# Fitting a minibinder to a KOW domain

Let's begin with a tyrosine. It sits on a strand of our target, a KOW domain-containing protein from unclassified Euryarchaeota, and with a nearby leucine and aspartate it offers a binder an oily patch with a charged edge.

Here is the target: MTALADEIVSLTKGSRYRIESMETRERTKVTKGIFRGYATIGTDDAILVELDESHQELKGKLRLIPLHVVLAVDILEQVPGDAPKVEKHGTMYG

And here is our starting binder, 74 residues long: SRREEVRAYYEAFEELVEAGDLRAAYRVYRILLREYGVLFSRKARRYFSIYRQMQRAAEEGDYERARELRRQLQ

Predicted starting complex, target first:
């Protein structure tokens, strides 16, 4: 297994993603929004996504997507990591 | 750095899986997932979902189910 860090995909809180997930064996669902972290539902981990305007009246609501149904993740807008982070002064960027 | 931390944990994870230490591998898997946001392959995600179900079944005393789930991990 490669040790190249830039090949390991990490989701960043606050970044915007397009997530394709299974709904049935033959149907997928697309979720677009801001990644807010992971949560646990029973024995499953899930992605927390704050829905964007493409979800119309659901904008701003949180969607939980079980990890086992996630098929693909597209990066729409990447922000810096969340800690330690100072949005006003940039020592956290360098 | 954060990138270096992810790489180190990921290498440790791979070594633990190769050694068959699933309990330790699962702990590192959880750190990478929850602390660093790493999105593992679908195969890995399914594998550790089954592992967690197995742990839960054993904790609840459902040893027949735990053994069935353990067989699926082989």
């Amino acid at each position: 297994m490669t040790a190249l860090a830039d090949e390991i995909v990490s989701l960043t809180k606050g970044s915007r993603y397009r997530i394709e997930s299974m709904e049935t064996r033959e149907r997928t669902k697309v979720t677009k929004g801001i990644f807010r972290g992971y949560a646990t539902i029973g024995t499953d981990d899930a992605i927390l996504v704050e829905l964007d305007e493409s979800h119309q009246e659901l904008k701003g609501k949180l969607r939980l997507i079980p990890l086992h149904v996630v098929l693909a993740v597209d990066i729409l807008e990447q922000v810096p990591g969340d800690a330690p982070k100072v949005e006003k002064h940039g020592t956290m960027y360098g | 750095s954060r990138r270096e931390e992810v790489r180190a944990y990921y290498e440790a994870f791979e070594e633990l899986v190769e050694a068959g230490d699933l309990r330790a591998a699962y702990r590192v898997y959880r750190i990478l997932l929850r602390e660093y946001g790493v999105l593992f392959s679908r195969k890995a995600r399914r594998y550790f979902s089954i592992y967690r179900q197995m742990q839960r079944a054993a904790e609840e005393g459902d040893y027949e189910r735990a053994r069935e789930l353990r067989r699926q991990l082989q």

The tyrosine is the target's Y38, and the binder's helix 2 lies against it. The binder's next loop pairs with the target's backbone at V9 and L11, while helices 1 and 3 add contacts. Every structure and change in binding here is computed, and none is confirmed by measurement. We compare each variant with the best design so far, the parent sequence, and keep its substitutions only if it does better.

## S49H

Binder S49, on helix 3, hydrogen-bonds to the target's D44. The S49H variant shows better predicted binding and becomes the parent sequence. Histidine keeps the bond and also rests against target H68, so its extra reach probably helps. Elsewhere, binder R7 gains a salt bridge to target D6.

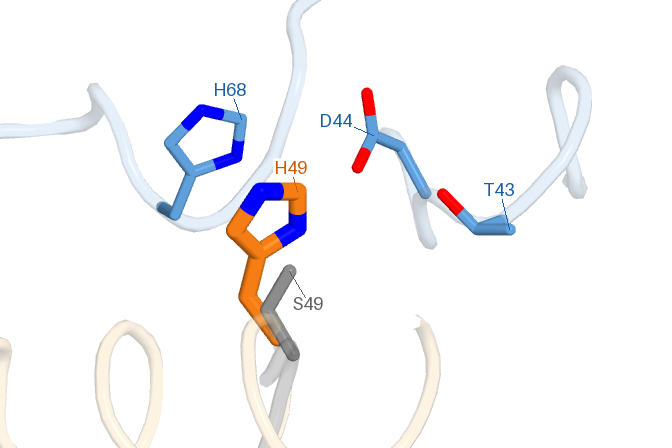
S49H beside target T43, D44 and H68, with the old side chain gray, the new one orange and target residues blue. These views use one predicted model apiece and draw its polar contacts as dashes; the text follows the consensus of the predictions, so the two can differ.

## L33A

Binder L33, on helix 2, nestles against target Y38, D45 and L67. All told, the L33A variant is predicted to bind more weakly. No reliable bound structure emerges, but alanine is presumably too short to cover this patch.

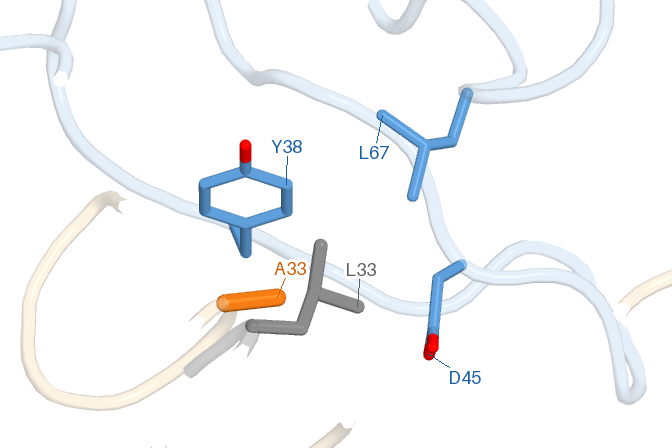
L33A beside target Y38, D45 and L67.

## V38A and R45I

The binder's loop residue V38 touches target I8, while its R45, on helix 3, lies against target L67 and V70 and hydrogen-bonds to their backbone. Set against the parent sequence, the V38A and R45I variant is far inferior in predicted binding. Its placement is uncertain. An isoleucine side chain cannot supply arginine's hydrogen bonds, and alanine offers less surface, so either could be responsible.

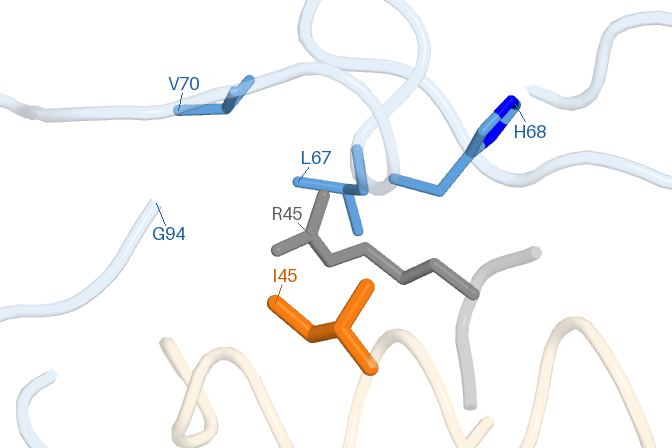
R45I beside target L67, H68, V70 and G94.

## L33F and R46N

Now binder L33, on the tyrosine patch, changes together with R46, which leans on target H68 from helix 3. Following L33F and R46N, we expect the target to be bound worse than by the parent sequence. Phenylalanine adds target I47 to leucine's contacts, but N46 only grazes H68, and binder R34 loses its hydrogen bond to target T40. The ring may crowd the site, though we cannot separate the two substitutions.

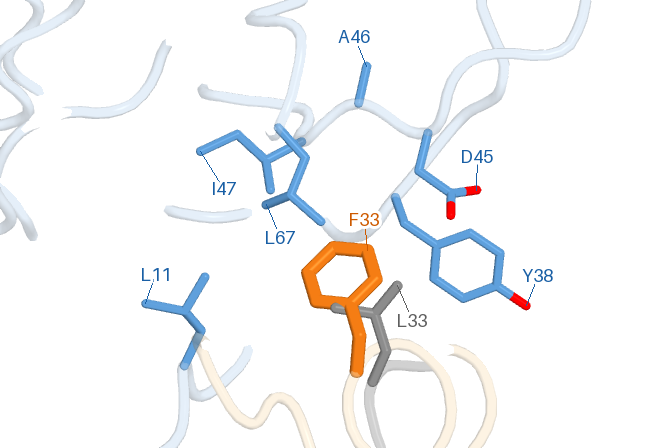
L33F among target residues including Y38, D45, I47 and L67.

## L39V

In the binder's loop, L39 pairs backbone to backbone with target V9 and touches target V73. If L39V goes ahead, the parent sequence is predicted to be much the better binder. The variant finds no convincing position. Valine is shorter and branches next to the backbone, which may spoil the fit that supports the pairing.

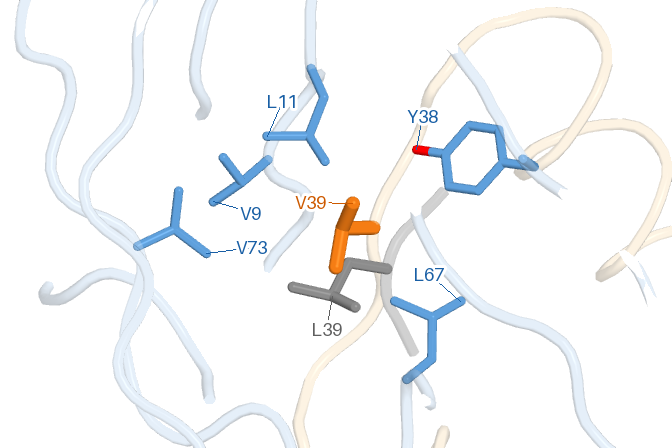
L39V beside target V9, L11, Y38, L67 and V73.

## E18R

Binder E18, on helix 1, has no lasting contact with the target. For the E18R variant, predicted affinity stays about level, so the parent sequence stands. Arginine finds no partner either, which probably explains why the charge reversal matters so little.

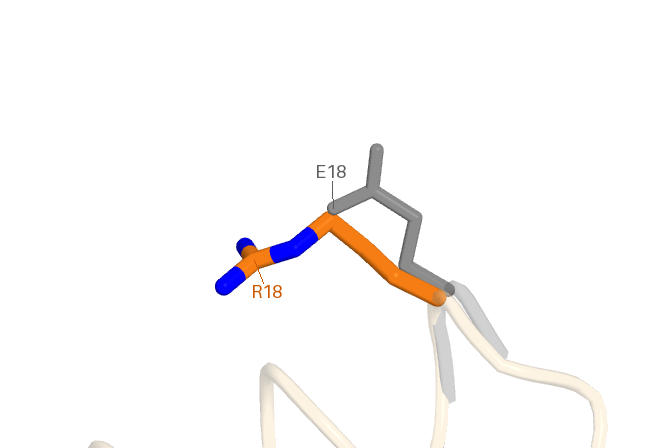
E18R, with no target residue near enough to draw.

## Y29L

Binder Y29, on helix 2, only brushes target D45 and L67. The Y29L variant shows far poorer predicted binding, with no dependable bound arrangement. Such light contacts don't explain the loss; perhaps the ring supports the binder's own fold.

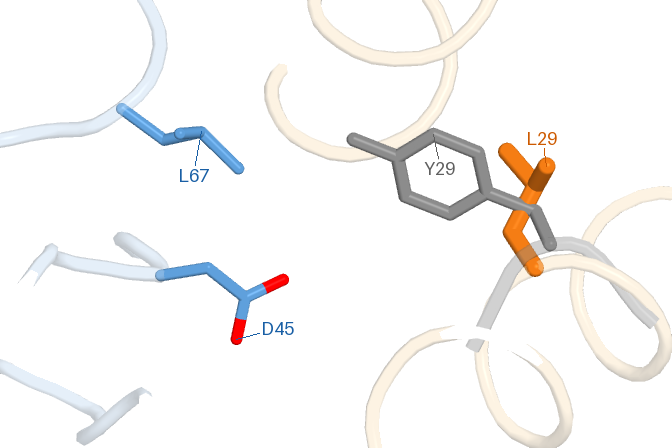
Y29L, laid onto the earlier design's pose, beside target D45 and L67.

## L39I, H49G and R52F

Here binder L39 meets target V9 and V73, while on helix 3, H49 meets target D44 and H68, and R52 touches target T43. All told, the variant with L39I, H49G and R52F is predicted to bind far more weakly. It cannot be placed with confidence. Isoleucine branches early, as valine does, glycine removes the histidine ring, and phenylalanine removes a charge near target aspartates. Any of these could contribute.

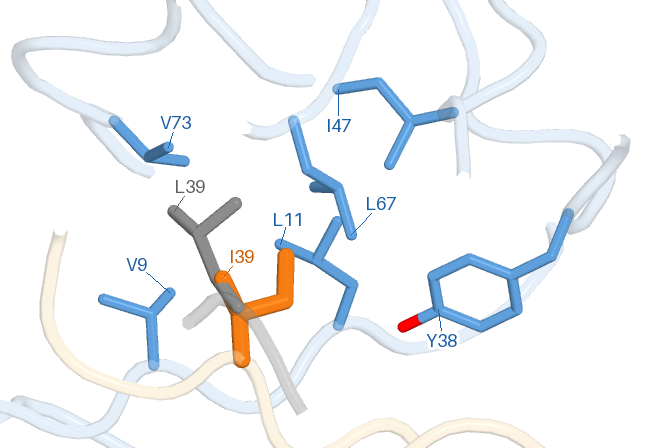
L39I among target residues including V9, L11 and V73.

## R52K

This time binder R52, resting on target T43, changes alone. Set against the parent sequence, the R52K variant is practically indistinguishable in predicted binding, and we leave it behind. Lysine keeps the T43 contact, suggesting that either long, positive side chain serves.

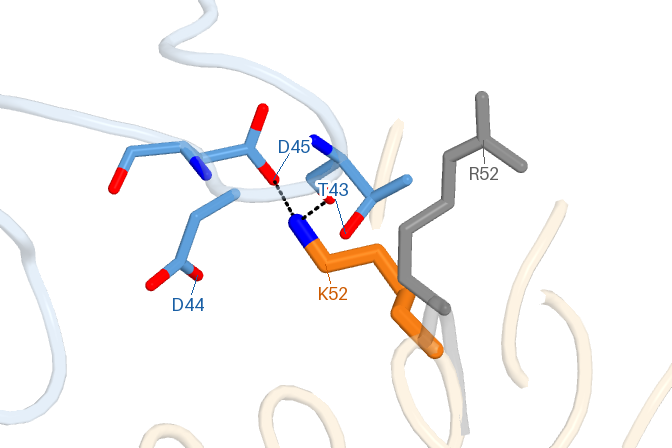
R52K beside target T43, D44 and D45.

## G37N

Binder G37, in the loop, shares a backbone hydrogen bond with target L11. Following G37N, we expect the target to be bound better, and the substitution joins the parent sequence. Asparagine preserves the bond and reaches target F35, while binder V38 gains a backbone hydrogen bond to target Y38. The added side chain seems to seat the loop more fully.

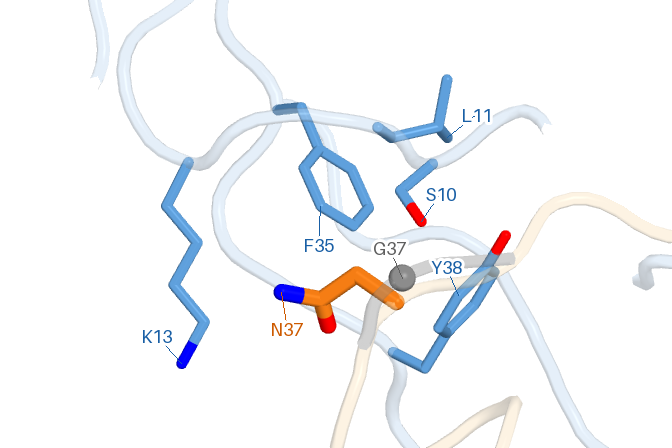
G37N beside target S10, L11, K13, F35 and Y38.

## E11R, I31H and R46I

Binder E11 on helix 1 and I31 on helix 2 make no consistent target contact, and R46 now only skims target H68. If E11R, I31H and R46I go ahead, the parent sequence is predicted to be outperformed, so we keep all three. The new residues touch no more than the old ones. Binder R30 settles against target D45, while binder H49 loses a hydrogen bond to H68. These contacts neither explain the gain nor single out a substitution.

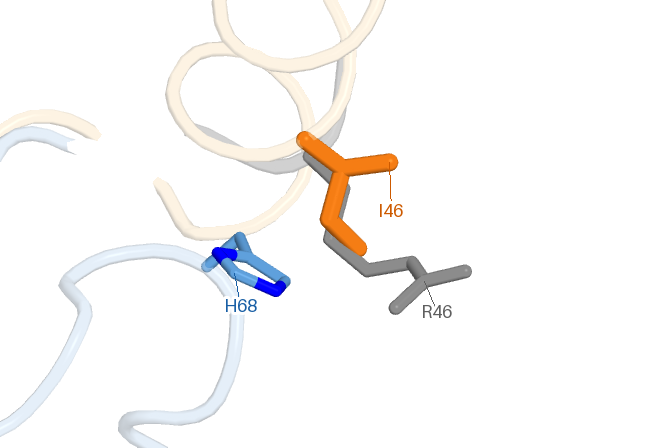
R46I beside target H68.

## R3E

Binder R3, on helix 1, just reaches target E7. For the R3E variant, computed affinity stays roughly level, and the parent sequence stands. Glutamate gives up that faint contact, which apparently contributes little.

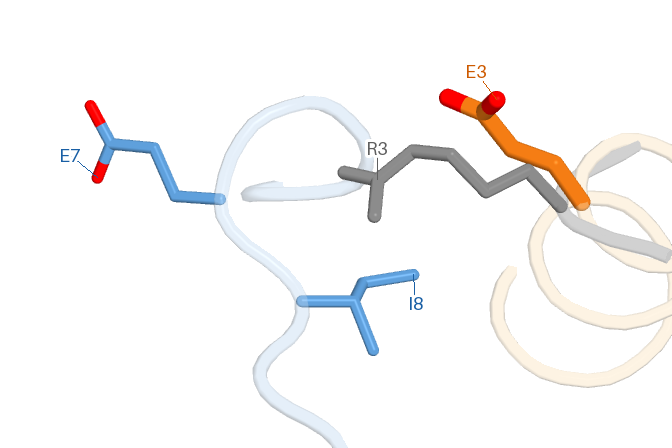
R3E beside target E7 and I8.

## L33I

We return to binder L33, against target Y38, D45 and L67. The L33I variant shows poorer predicted binding. Isoleucine keeps Y38 and L67 but loses D45, and binder R30 stops packing against that aspartate too. Since the two side chains are isomers, shape is the likely cause.

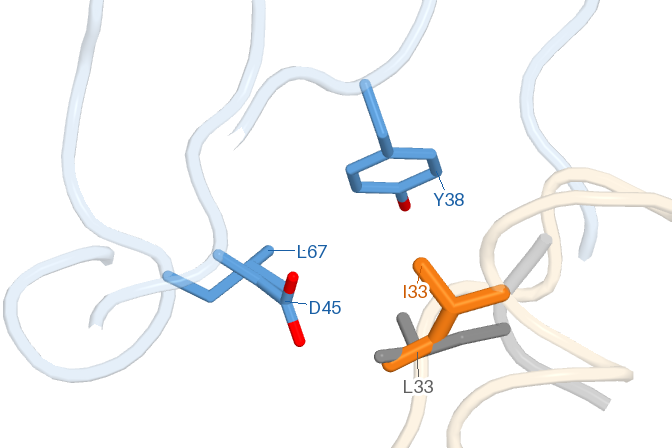
L33I beside target Y38, D45 and L67.

## V38P

In the loop, binder V38 touches target I8 and now has its backbone hydrogen bond to target Y38. All told, the V38P variant is predicted to bind far more weakly. We get no trustworthy complex. Proline lacks an amide hydrogen and restricts the backbone, both plausible problems in a loop that binds through its main chain.

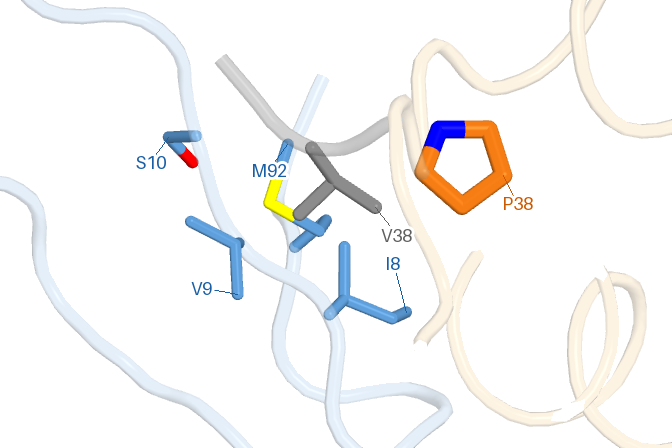
V38P beside target I8, V9, S10 and M92.

## L33H

Next, histidine replaces binder L33 on the patch of target Y38, D45 and L67. Set against the parent sequence, the L33H variant is far inferior in predicted binding. Histidine touches the same residues, and the backbone bond to target Y38 passes from binder V38 to N37. Burying a polar ring on a largely oily surface is probably costly, even with the neighbors unchanged.

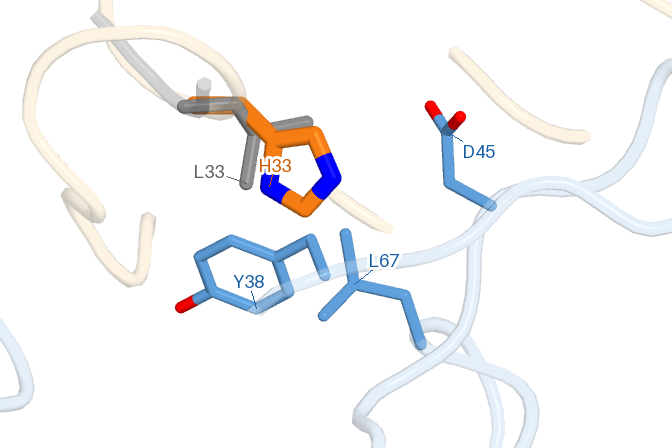
L33H beside target Y38, D45 and L67.

## R27E, L33I and R34N

On the binder's helix 2, R27 has no regular target partner, L33 covers the tyrosine patch, and R34 hydrogen-bonds to target T40. Following R27E, L33I and R34N, we expect the target to be bound worse than by the parent sequence. I33 retains only target Y38, and N34 loses the T40 bond and merely grazes that tyrosine. L33I is unfavorable alone, so we cannot say what the others contribute.

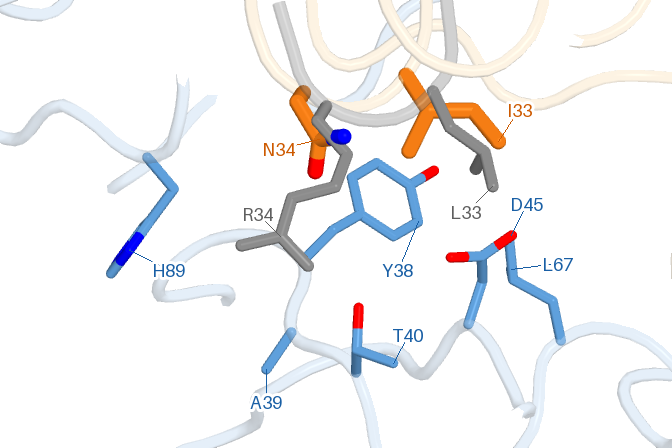
L33I and R34N among target residues including Y38, T40, D45 and L67.

## M54F

Binder M54, on helix 3, makes no persistent contact with the target. If M54F goes ahead, the parent sequence is roughly matched in predicted binding, so methionine stays. Phenylalanine doesn't engage the target either, which probably accounts for the tie.

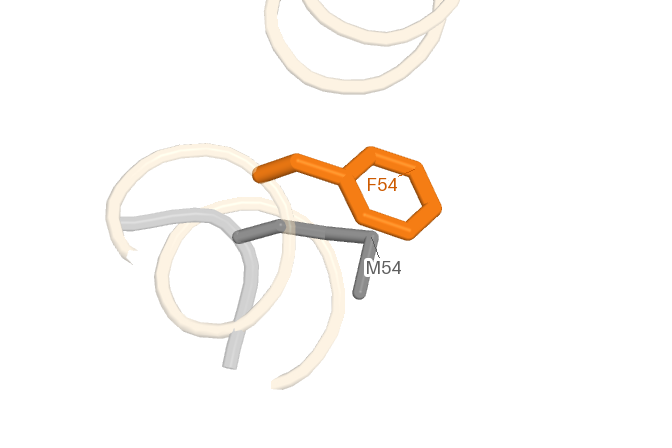
M54F, with no target residue near enough to draw.

## V6I and Y10V

Binder V6 and Y10 both press on target I8 from helix 1. For the V6I and Y10V variant, predicted affinity rises, and we keep both. The binder shifts on the target. I6 only brushes target S10, and V10 lightly meets target A5, I8 and Y93. Binder Y36 loses its backbone bond to target S10, but binder F13 now lies against target L4 and A5, and binder E14 against A5. The pair may let helix 1 sit better against the target's N-terminal stretch, though neither is tested alone.

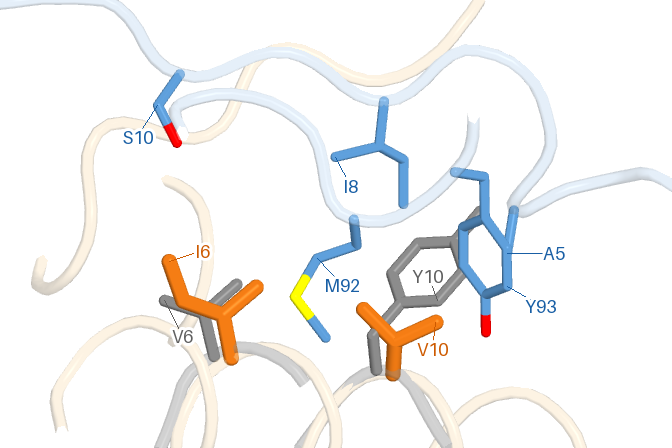
V6I and Y10V, with the old binder laid onto the new pose, beside target A5, I8, S10, M92 and Y93.

## What this target wants

Our best design carries V6I, Y10V, E11R, I31H, G37N, R46I and S49H. Its interface is modelled with confidence, and it is predicted to bind far better than the start.

Here is its sequence: SRREEIRAYVRAFEELVEAGDLRAAYRVYRHLLREYNVLFSRKARIYFHIYRQMQRAAEEGDYERARELRRQLQ

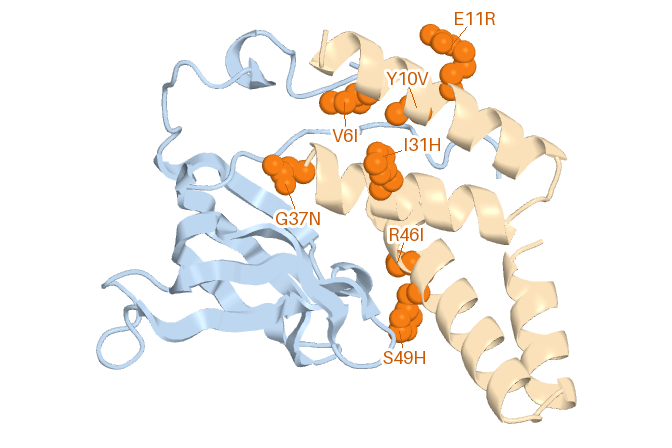
The whole final complex, with the target pale blue, the binder pale orange and side chains that differ from the start as orange spheres.

So what do the predictions favor? At binder position 33, they favor leucine against target Y38, D45 and L67. In the binder's loop, they favor a backbone paired with target V9 and L11, with asparagine at 37 reaching target F35, valine at 38 on target I8, and leucine at 39 against target V73.

Around that center, the favored design is more polar. Binder H49 meets target D44 and H68, binder R30 and R34 engage target T40, with R30 also pairing with D45, and binder R45 bonds to the backbone of target L67 and V70. Arginine or lysine serves at binder position 52. On helix 1, I6 and V10 are favored as a pair, in a pose where binder F13, V17 and Y47 gather around target L4.

Finally, the predictions argue against a small, polar or early-branching side chain at binder position 33, proline at 38 and valine at 39. They also favor keeping tyrosine over leucine at 29, a reminder that a residue can matter while hardly touching the target.